Student: The target is the polymerase beta nucleotidyltransferase domain-containing protein: MSKADVKKIVKKYAKNLHKSDFPFSAIYLFGSHVTGKARKWSDIDVAVISNKLKGNKEKNILRLWQLRRDIDTRIEPLGFTVREFQNDEDPMVYEIRKTGIRIM

The starting nanobody, numbered sequentially along its chain, is: QVQLVESGGGVVQPGRSLRLSCAASGFYSEYRTMGWYRQAPGKQRELVASILAQISLTNYADSVKGRFTISRDNSKNTMYLQMNSLKPEDTAVYYCARIRGTPDYDPEEYAYWGQGTQVTVSS

Tutor: All structures and effects of edits here are computed predictions, not measurements.

Student: What does E30W, in the binder's CDR1, do in the first round?

Tutor: It is predicted to stabilize the complex and enters the working design. Neither glutamate nor tryptophan holds a lasting contact with the target, but the neighbouring binder residue Y31 now rests against target D90. The benefit may be indirect, through the way the loop sits.

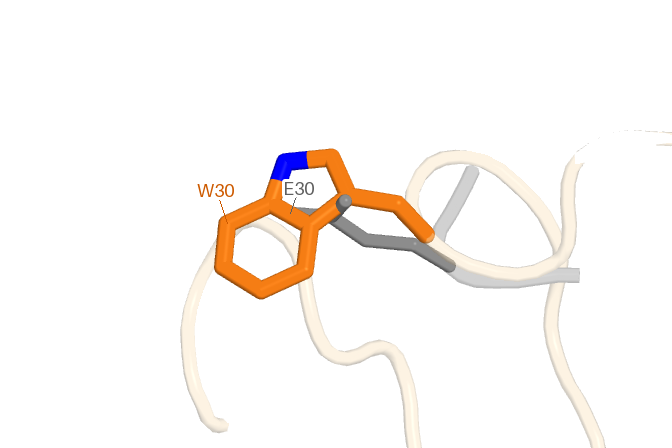
E30W, with the old side chain gray and the new one orange; target residues, blue in close-ups, are too distant to appear here. In every panel, a dashed line is a polar contact in that particular model; some don't hold up in repeat predictions, and the text doesn't count them.

Student: What about R100K in CDR3?

Tutor: Predicted stability is about the same, so arginine stays. Lysine keeps the salt bridge to target D43 but drops the hydrogen bond to the backbone of target W41. Binder D106 also loses its salt bridge to target R68. Neither lost contact appears essential.

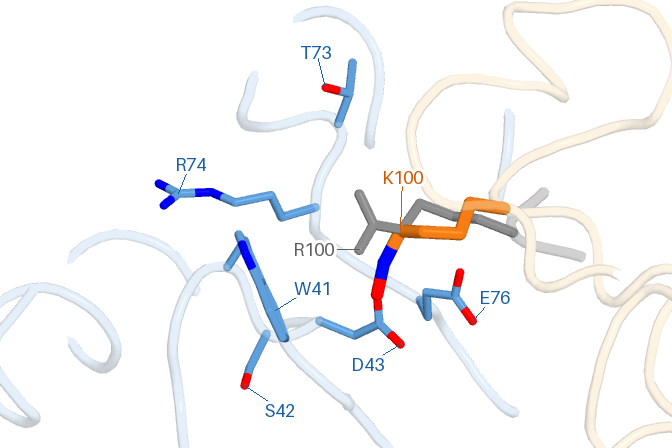
R100K beside target W41, D43, R74 and E76.

Student: And L57W in CDR2?

Tutor: It makes no appreciable difference to the prediction, and leucine is kept. Either side chain lies against target L62. The binder shifts, bringing its L52 onto target W65 and its Q54 onto target L78, while its Y28, I55 and T102 lose contact with target M92, K57 and L62, respectively. These changes may cancel out.

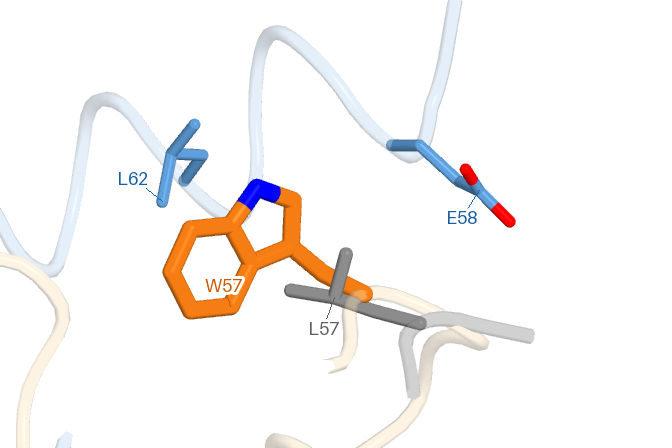
L57W with target E58 and L62.

Student: How does T102G in CDR3 fare?

Tutor: This edit is predicted to stabilize the complex, so the working design becomes E30W+T102G. Threonine sits against target L62 and W65, whereas glycine only grazes W65 and R68. The binder repositions: its Q54 meets target L78, its P103 meets target L62, and its G101 backbone hydrogen-bonds to target E76. In exchange, binder I55, R100 and D106 lose their links to target K57, W41 and R68, respectively. Glycine's small size and flexibility may let the loop settle better.

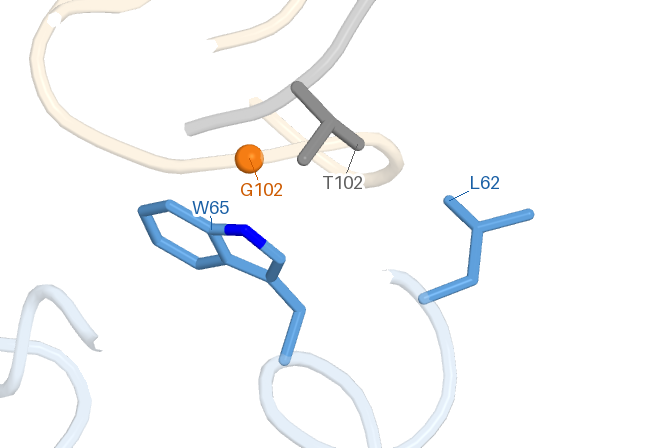
T102G near target L62 and W65.

Student: What does R100K do on this new background?

Tutor: Again the modelled complex is about as stable, and arginine remains. This time lysine loses the salt bridge to target D43 and only brushes W41 and E76, which suggests that the bridge contributes little.

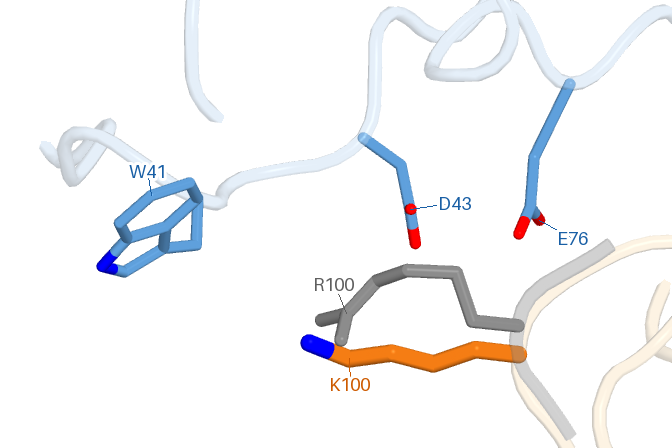
R100K with target W41, D43 and E76.

Student: What happens with R32S in CDR1?

Tutor: Predicted stability hardly moves, and the edit is not carried forward. Serine gives up arginine's salt bridges to target D45 and E76, and binder R98 loses its own to target D43 and E76. The contacts don't explain why this costs so little, though in general the price of shedding water can offset much of a salt bridge's attraction.

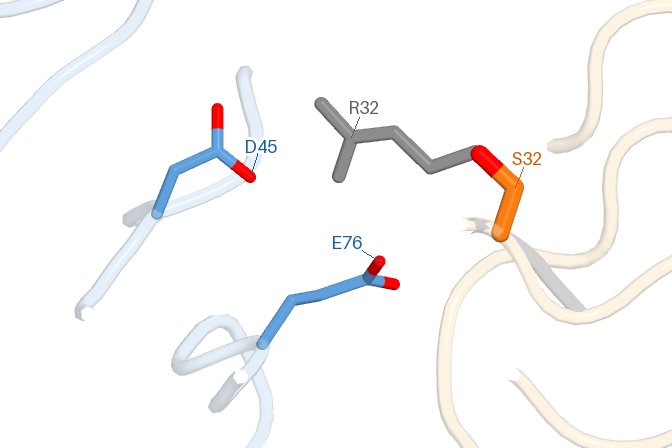
R32S beside target D45 and E76.

Student: And T33L, next door?

Tutor: It is predicted to destabilize the complex greatly, so threonine stays. Threonine only skims target W65, and leucine finds no consistent partner. The binder moves, its Y31 leaves target D90, and its G101 backbone switches its hydrogen bond from target E76 to R68. Perhaps the bulkier side chain disturbs how the loops sit together.

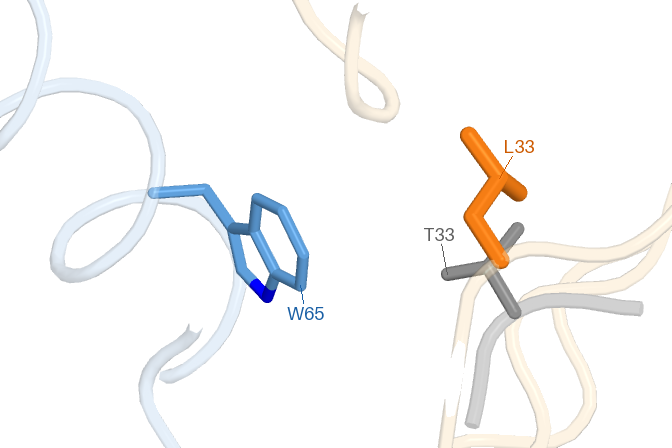
T33L with target W65.

Student: What comes of G101D in CDR3?

Tutor: The prediction is a less stable complex, and glycine is retained. Its backbone hydrogen bond to target E76 gives way to a salt bridge between aspartate and target R68, while binder L52 gains contact with target W65. Those gains may not repay the loss of flexibility or the placing of a negative charge near target E76.

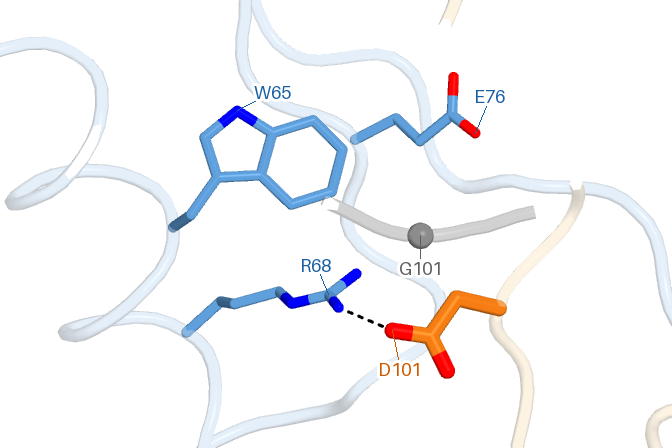
G101D among target W65, R68 and E76.

Student: How about I55K in CDR2?

Tutor: A large destabilization is predicted, so the edit is dropped. Isoleucine lies against E58, I61 and L62 on a target helix, and lysine keeps only E58. A long, charged side chain probably suits this partly hydrophobic surface poorly, even with a glutamate nearby.

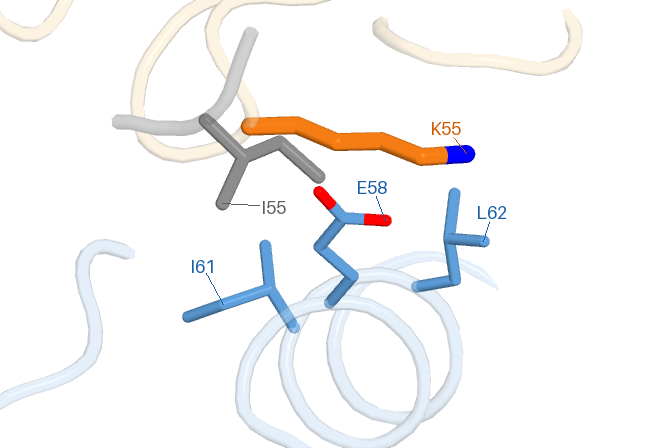
I55K beside target E58, I61 and L62.

Student: What does I99K do in CDR3?

Tutor: It is neutral in the prediction, and the working design keeps isoleucine. Both residues make only glancing contact with target E76, so the added charge finds no salt bridge. Binder L52 gains contact with target W65 and binder R100 hydrogen-bonds to the target's W41 backbone, without evident benefit.

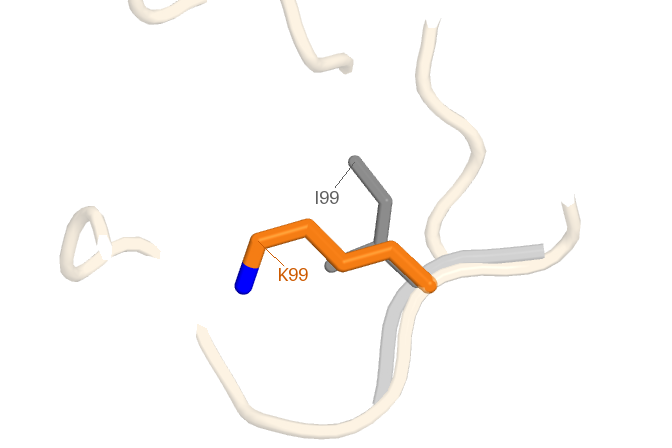
I99K, with no target residue near enough to show.

Student: And Y28T in CDR1?

Tutor: Computed stability is essentially unchanged, so tyrosine stays. Its ring rests on target P91 and M92, which threonine scarcely reaches. That packing seems dispensable.

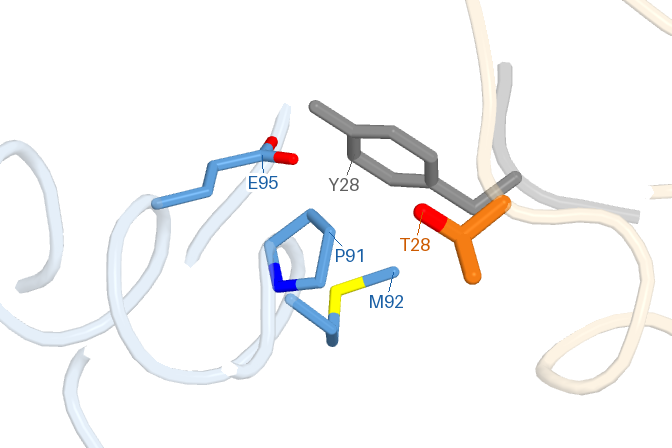
Y28T near target P91, M92 and E95.

Student: What is the effect of D104E in CDR3?

Tutor: The complex is predicted to be about equally stable, and aspartate remains. Both acids form a salt bridge with target R68, whose flexible side chain can presumably accommodate the extra length.

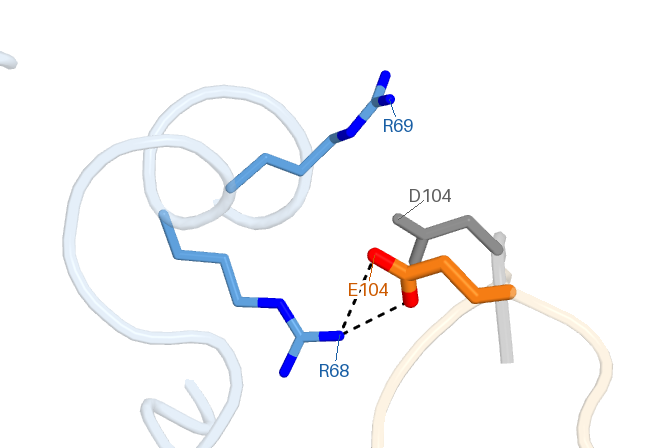
D104E with target R68 and R69.

Student: How does the round with Y31M in CDR1 go?

Tutor: That edit is predicted to destabilize the complex and is set aside. Tyrosine contacts target L78, F80, D90 and M92, and hydrogen-bonds to D90. Methionine keeps the three hydrophobic partners but loses D90 entirely. The site seems to favor a ring with a polar tip, though this edit cannot separate the ring's contribution from the hydroxyl's.

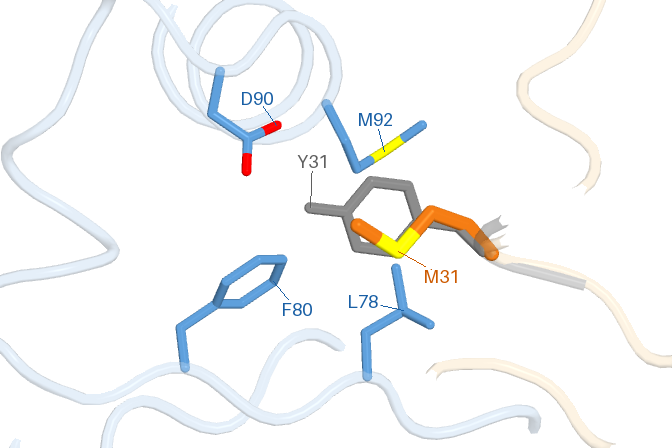
Y31M among target L78, F80, D90 and M92.

Student: What about Y28L?

Tutor: Predicted stability stays level, and tyrosine is kept. Leucine covers target P91 and M92 as tyrosine does. Taken with the threonine variant, this suggests that the position has no need of an aromatic ring.

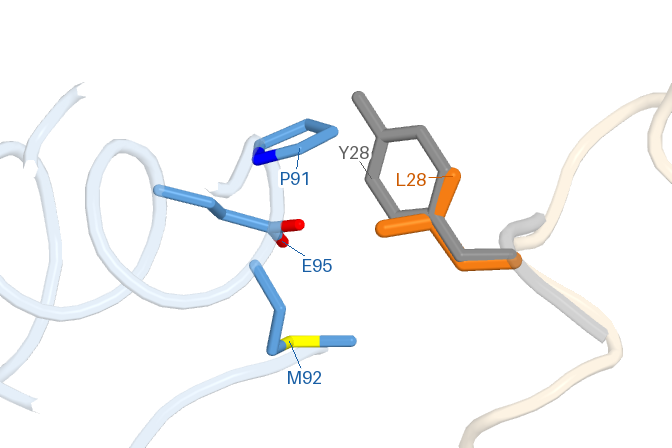
Y28L beside target P91, M92 and E95.

Student: And L52K in CDR2?

Tutor: Lysine here is expected to destabilize the complex, so leucine stays. Leucine lightly touches target L62, whereas lysine lies against target W65. The binder's G101 backbone gains a hydrogen bond to target R68, but its P103 comes off target L62 and W65, and its R98 loses the salt bridge to target E76. Lysine may be displacing CDR3 from the helix.

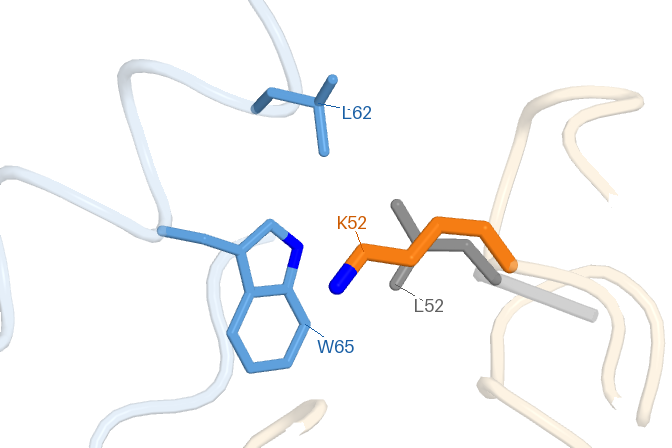
L52K with target L62 and W65.

Student: What does I55T do in CDR2?

Tutor: It is predicted to stabilize the complex and joins the working design. Threonine keeps target E58 and I61 but lets go of L62. Binder L52 now settles against target L62 and W65, and binder Q54 against target I61. Meanwhile, binder Y28 loses target M92, and binder G101 its hydrogen bond to target E76. Unlike lysine, threonine is short, uncharged and branched like isoleucine, so it may preserve the fit while letting its neighbours approach.

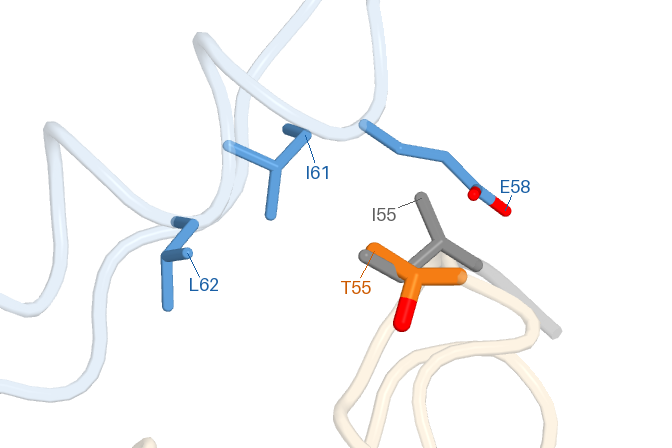
I55T beside target E58, I61 and L62.

Student: Which design is best overall?

Tutor: E30W+I55T+T102G, which is predicted to form a far more stable complex than the start, with a confidently modelled interface: QVQLVESGGGVVQPGRSLRLSCAASGFYSWYRTMGWYRQAPGKQRELVASILAQTSLTNYADSVKGRFTISRDNSKNTMYLQMNSLKPEDTAVYYCARIRGGPDYDPEEYAYWGQGTQVTVSS

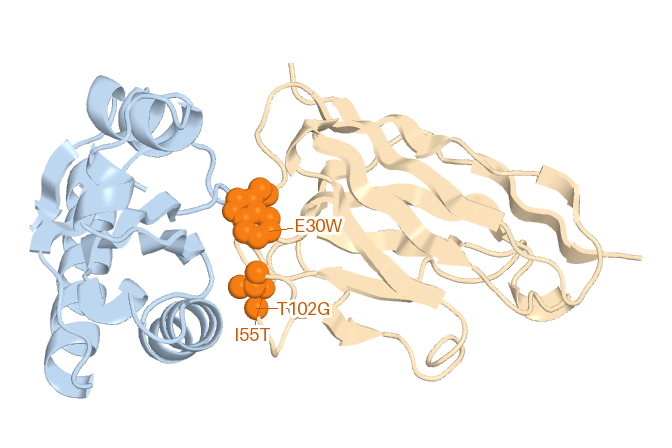
The whole final complex, with the target pale blue, the binder pale orange and the side chains that differ from the start as orange spheres.

Student: So what does this target want from a binder?

Tutor: The predictions favor close, uncharged packing along the target helix bearing I61, L62 and W65. Binder L52, Q54, T55, L57 and P103 supply it, with threonine preferred to isoleucine at 55. They also favor tyrosine at binder 31, covering target L78, F80 and M92 while hydrogen-bonding to D90. Tryptophan at binder 30 and glycine at 102 seem to help indirectly.

Binder R32, R98 and R100 pair with the target's acidic D43, D45 and E76, and binder D104 ends up paired with target R69. Yet the individual edits at binder 32, 100 and 104 change little, as do those at 28, 57 and 99, so a visible contact is not always a needed one. The predictions argue against lysine at binder 52, methionine at 31 and aspartate at 101, and most strongly against lysine at 55 and leucine at 33.